The target was the free methionine-R-sulfoxide reductase of Phycisphaerae.

Target sequence: MIKRPYGALIARIGAACSGLNRAADMQVFVDTAWDALHPTGVSWLGFYFGGAEEMTLGPRRDKPACSPIGLHGVCGQAYTSRRPQVVVDVATLGANYVACDPRDRSEVVIPCLESDGACWGVLDLDSHEVGSFNEADIRGLTDALIAAGLTAGSL

Starting minibinder sequence: DEEAIKELKELAKEYKDEIKAHKKNPGQWIIYHDDEIPNNYALAEQDGKAYVAEVKADGTIVKKEEIEI

All structures and binding effects described here came from a model, and none was measured in an experiment.

The first design carried G27K and was predicted to diminish binding. Binder Gly27 lay in a loop, just grazing target Pro68, and with lysine there the complex could not be modelled with confidence. Glycine may have allowed a bend or a close approach that a long side chain hindered.

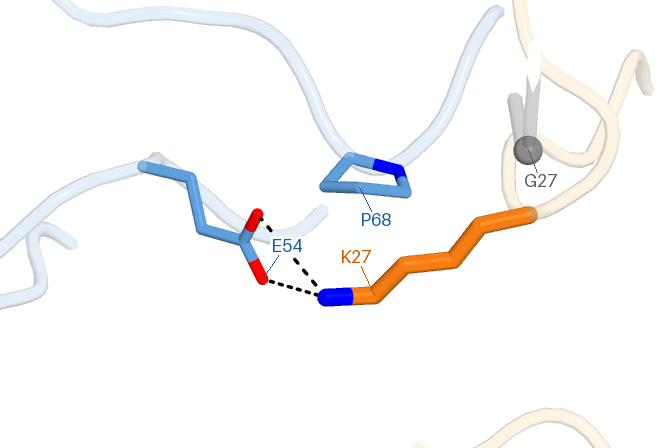
G27K near target Glu54 and Pro68, with the old side chain in gray, the new one in orange and target residues in blue. The close-ups each come from a single predicted structure, whose polar contacts are dashed; the description keeps to bonds found in a majority of the models.

With D58I, computed binding went down sharply. Asp58, in another binder loop, had only brushed target Phe49, and the variant had no reliable placement. So faint a contact did not explain the loss, although aspartate often stabilizes turns that branched isoleucine fits poorly.

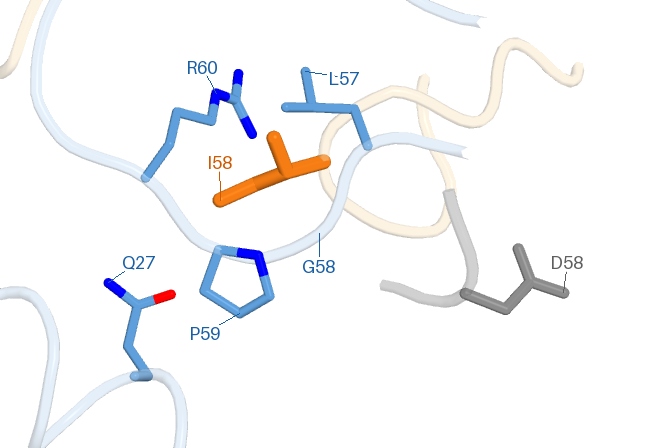
D58I laid onto the earlier pose, with target Gln27, Leu57, Pro59 and Arg60.

H22L and H33E together were predicted to boost binding, and this design became the baseline. In the binder's loops, His22 had packed against target Cys100 and hydrogen-bonded to its backbone, whereas Leu22 rested on target Pro64 and Pro102, nonpolar rings well suited to leucine. His33 had scarcely reached target Lys63, but Glu33 lay against target Asp62 and formed a salt bridge with target Arg60, replacing one from binder Asp34. Binder Tyr32 also settled against target Lys63 and Pro64. Either mutation, or both, could have produced the gain.

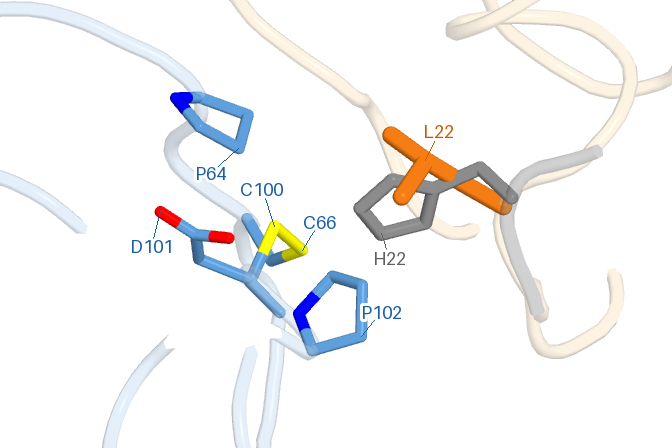
H22L with target Pro64, Cys100 and Pro102.

Predicted affinity was far lower with I31W. Ile31, on the binder's first strand, had packed against target Ala65 and shared a backbone hydrogen bond with it. Tryptophan left the binding mode uncertain, perhaps because its large ring could not fit where the two backbones met.

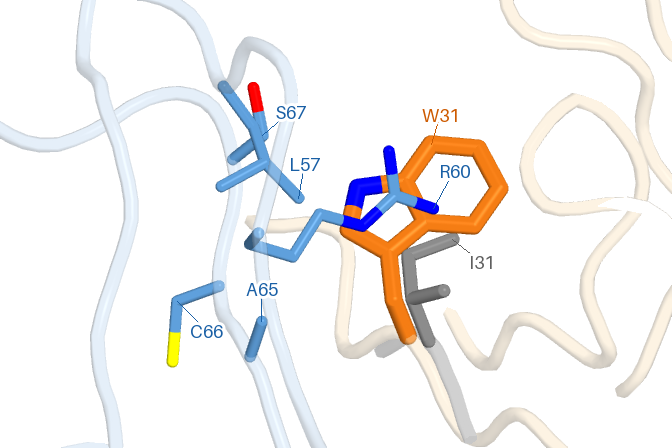
I31W with target Leu57, Arg60, Ala65 and Ser67.

The D35N design was expected to be a much weaker binder. Asp35, in a binder loop, had made a hydrogen bond to target Trp34 and a salt bridge to target Arg61, while Asn35 kept no lasting contact. The salt bridge of binder Glu33 shifted from target Arg60 to Lys63, binder Asp34 returned to Arg60, and the first strand lost some packing. The negative charge at position 35 apparently anchored this loop, despite the like charge of target Asp62 nearby.

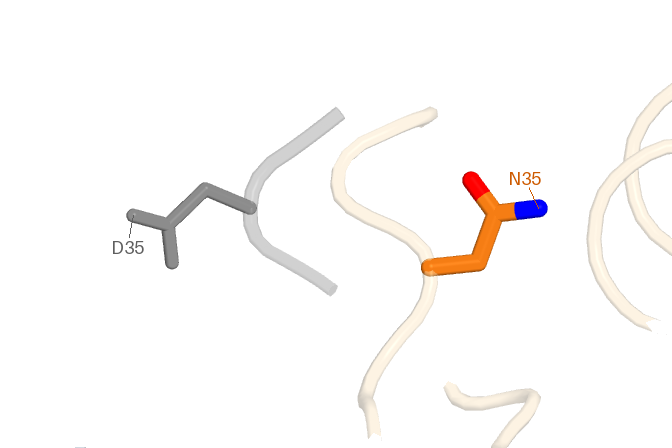
D35N, with the earlier binder laid onto the new pose and no target residue close enough to be drawn.

Combining I31L with D58Y was predicted to diminish binding greatly. No dependable complex emerged to compare with the hold of binder Ile31 on target Ala65, or the light touch of binder Asp58 on target Phe49, Thr56 and Leu57. Leucine favors strands less than isoleucine does and tyrosine is much bulkier than aspartate, so either could have been responsible.

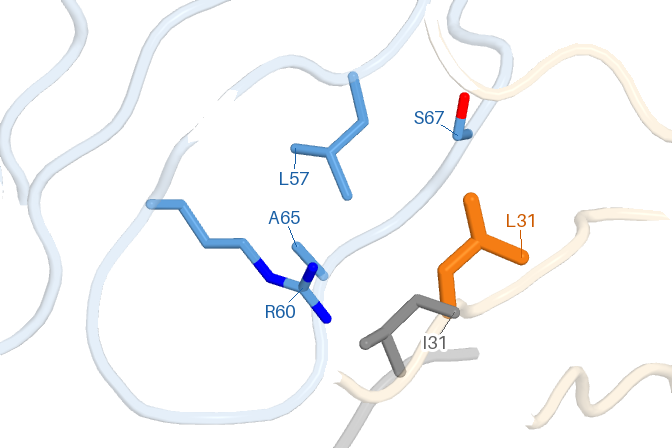
I31L with target Leu57, Arg60, Ala65 and Ser67.

Computed binding also went down steeply with W29P. Trp29, on the binder's first strand, had paired its backbone with that of target Ser67, and the proline variant could not be placed convincingly. Proline lacks an amide hydrogen and distorts strands, so it probably disrupted that pairing.

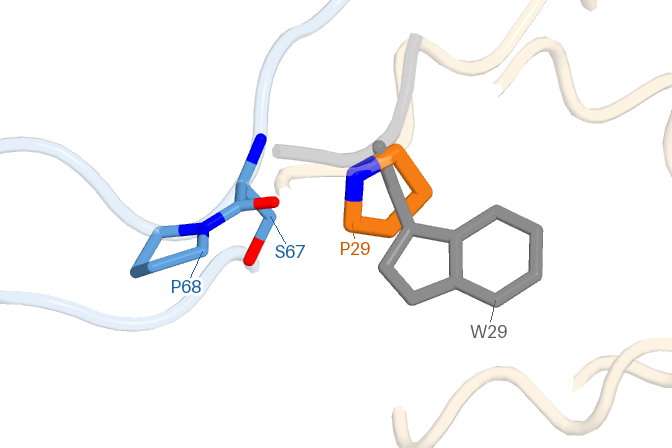
W29P laid onto the earlier pose, with target Ser67 and Pro68.

Y15W gave a higher predicted affinity and was carried forward. On the binder's first helix, both the old tyrosine and the new tryptophan packed against target Lys63, but the broader ring may have covered the lysine's hydrocarbon stem better. A salt bridge also appeared between binder Glu18, a turn along the helix, and target Arg103.

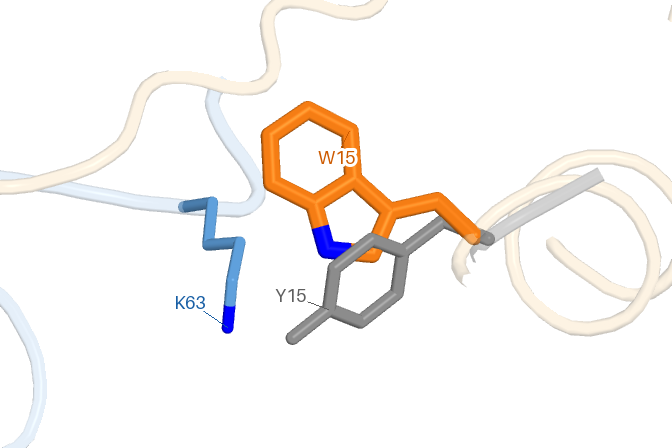
Y15W with target Lys63.

With E33Q, computed binding went up, and the mutation joined the baseline. Binder Gln33 traded the glutamate's salt bridge to target Arg60 for a hydrogen bond, stayed packed against target Asp62 and added a backbone hydrogen bond to it. A neutral amide plausibly suited a spot flanked by opposite charges, engaging the arginine without repelling the aspartate. Binder Asp35 now also packed against target Trp34, and binder Asn40 hydrogen-bonded to target Gln27.

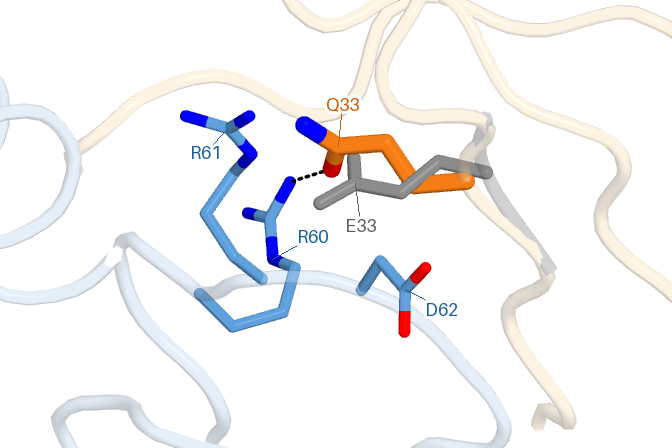
E33Q with target Arg60, Arg61 and Asp62.

The design pairing I31M with D35L was expected to be a far weaker binder. In the baseline, binder Ile31 sat against target Leu57 and Ala65, while binder Asp35 engaged target Trp34 and Arg61. The variant yielded no trustworthy arrangement. Losing the aspartate's charge may have been enough, as D35N suggested, so the effect of methionine remained unknown.

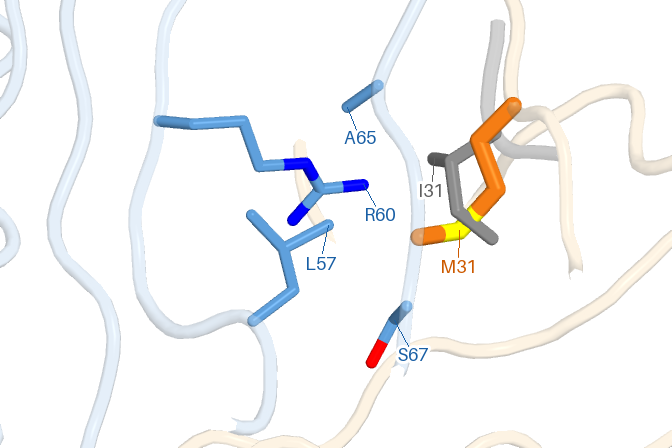
I31M with target Leu57, Arg60, Ala65 and Ser67.

Q28I with N40H lowered predicted affinity. Gln28, just before the binder's first strand, had packed against target Cys66 and hydrogen-bonded to the backbone of target Pro68, whereas isoleucine only leaned on the proline. Binder His40 did not maintain the asparagine's bond to target Gln27, and binder Ile30 and Ala57 lost their packing. Binder Gln33 gained a bond to the backbone of target Arg60, which evidently did not compensate. The cost could not be assigned to one mutation.

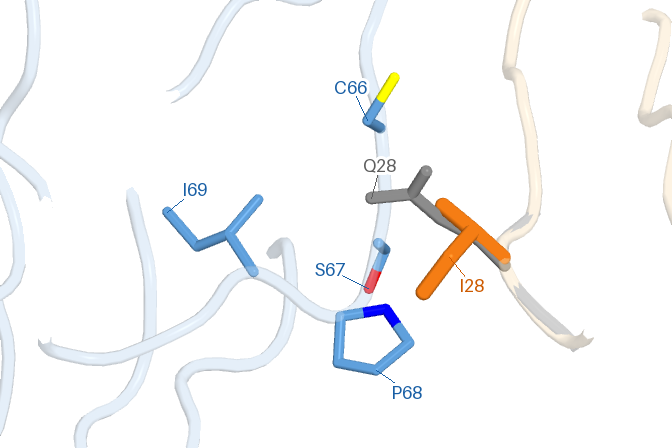
Q28I with target Cys66, Ser67, Pro68 and Ile69.

For Y32N plus N40T, computed binding went down markedly. Tyr32, on the binder's first strand, had covered target Lys63 and Pro64, and Asn40 had reached from its loop to target Gln27. The variant's position on the target was uncertain. A small polar residue probably replaced the ring poorly, though threonine may also have been too short to reach the glutamine.

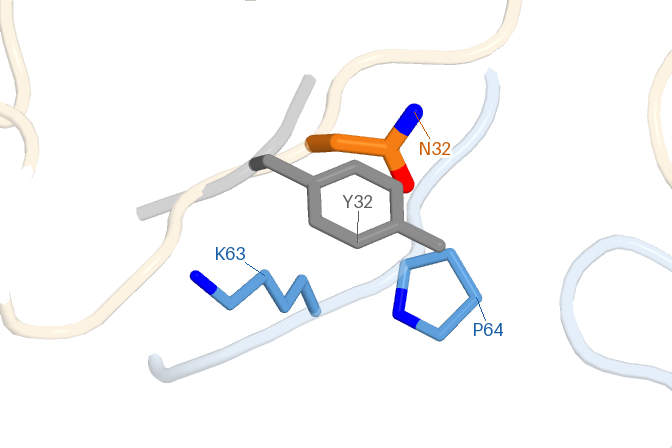
Y32N with target Lys63 and Pro64.

N39D and V55R were jointly predicted to diminish binding severely. Binder Asn39, in a loop, had no persistent partner, and Val55, on the binder's third strand, packed against target Arg60. No convincing complex formed in the model. Placing one arginine against another was a plausible cause, but the added negative charge at position 39 was not tested separately.

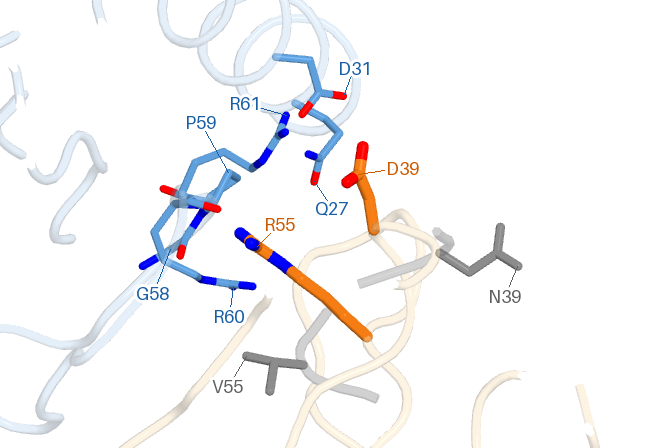
V55R and N39D laid onto the earlier pose, with target Gln27, Asp31, Arg60 and Arg61.

Y32L alone was expected to make a weaker binder. Leucine kept the contact with target Lys63 but not with Pro64, while binder Leu22 left target Pro102 and binder Ala57 left target Ala23. New contacts, from binder Glu18 to target Lys63 and from binder Lys23 to target Cys100, did not make up the difference. The tyrosine ring seemed better able to span both lysine and proline.

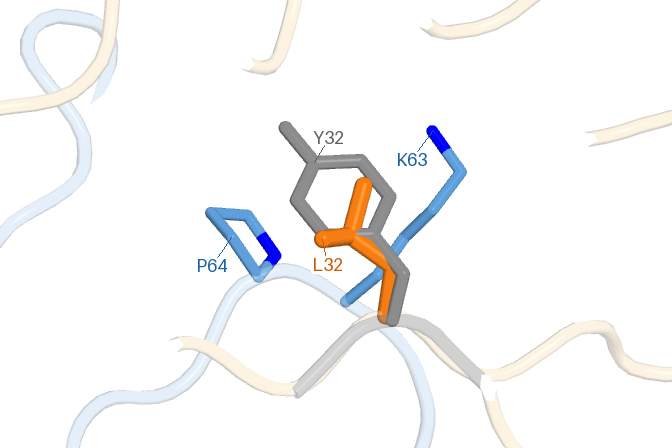
Y32L with target Lys63 and Pro64.

Predicted affinity was lower with W29F. The backbone bond to target Ser67 survived, so the residue's own contact did not account for the decline. Farther away, binder Asn40 lost target Gln27 and binder Ala57 lost target Pro59, while new hydrogen bonds joined binder Asn39 to target Asp31 and binder Gln33 to the backbone of target Arg60. The larger ring may have helped position the binder indirectly.

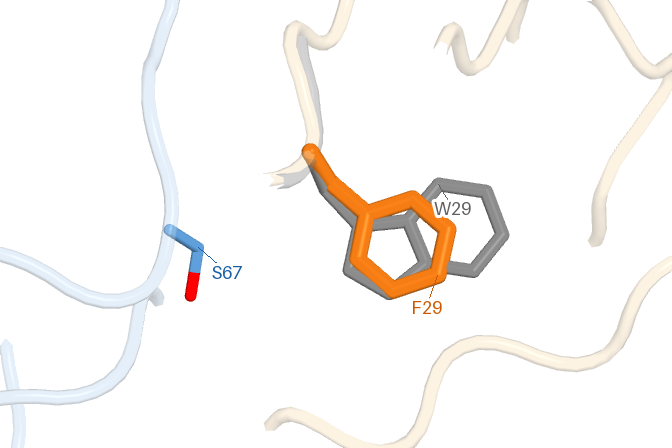
W29F with target Ser67.

With I31Y and Q33R, computed binding went down a long way. The model found no credible pose to replace the one in which binder Ile31 met target Leu57 and Ala65, and binder Gln33 bridged target Arg60 and Asp62. Tyrosine may have crowded the strand pairing, as tryptophan seemed to, and the new arginine may have been repelled by target Arg60.

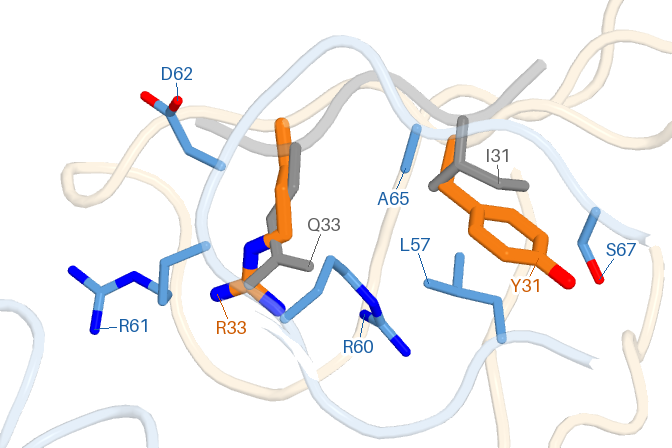
I31Y and Q33R laid onto the earlier pose, with target Leu57, Arg60, Asp62 and Ala65.

Q28M with A57I left predicted affinity about the same, and the baseline was kept. Binder Met28 still packed against target Cys66 but lacked the hydrogen bond to target Pro68, and binder Ile30 lost its contact with the cysteine. In its loop, binder Ile57 touched target Ala23 and Pro59 just as alanine had. Both mutations may have been neutral, or their effects may have cancelled.

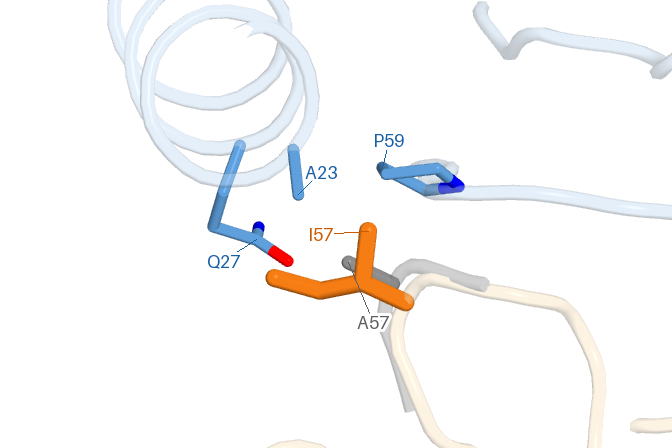
A57I with target Ala23, Gln27 and Pro59.

The best design combined Y15W, H22L and glutamine at position 33, reached through H33E and then E33Q. It was expected to be a much stronger binder than the starting sequence, and its interface was modelled with confidence.

Final sequence: DEEAIKELKELAKEWKDEIKALKKNPGQWIIYQDDEIPNNYALAEQDGKAYVAEVKADGTIVKKEEIEI

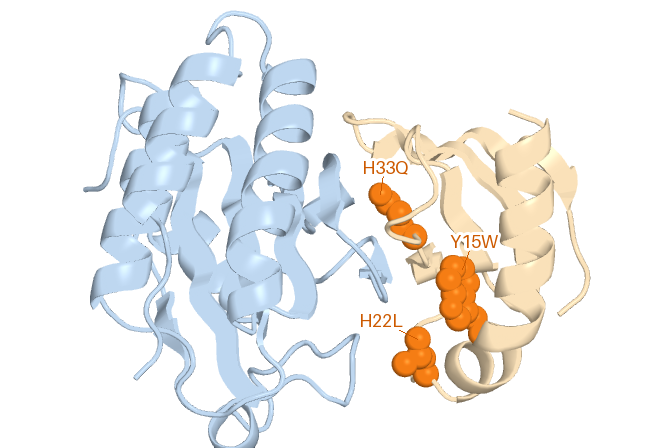
The final complex, with the target in pale blue, the binder in pale orange and side chains that differ from the start as orange spheres.

For this target, the predictions favored a binder strand paired with the backbone of target Ala65 and Ser67, with tryptophan at binder position 29 and isoleucine at 31. Around it they favored nonpolar cover for target Lys63, Pro64 and Pro102, supplied by binder Trp15, Tyr32 and Leu22, although the leucine was never tested alone. Along target Arg60, Arg61 and Asp62, they preferred a neutral hydrogen-bonding amide at binder position 33 and a negative charge at 35. Binder Glu18, Gln28, Ile30, Asn40, Val55 and Ala57 added contacts whose individual worth was not established.

The predictions argued against proline in the pairing strand, a bulky ring at binder position 31, smaller side chains at 29 or 32, and loss of the charge at 35. Arginine near target Arg60 also fared badly, though only alongside other mutations. Binder Gly27 and Asp58 were best left in place, even though they hardly touched the target.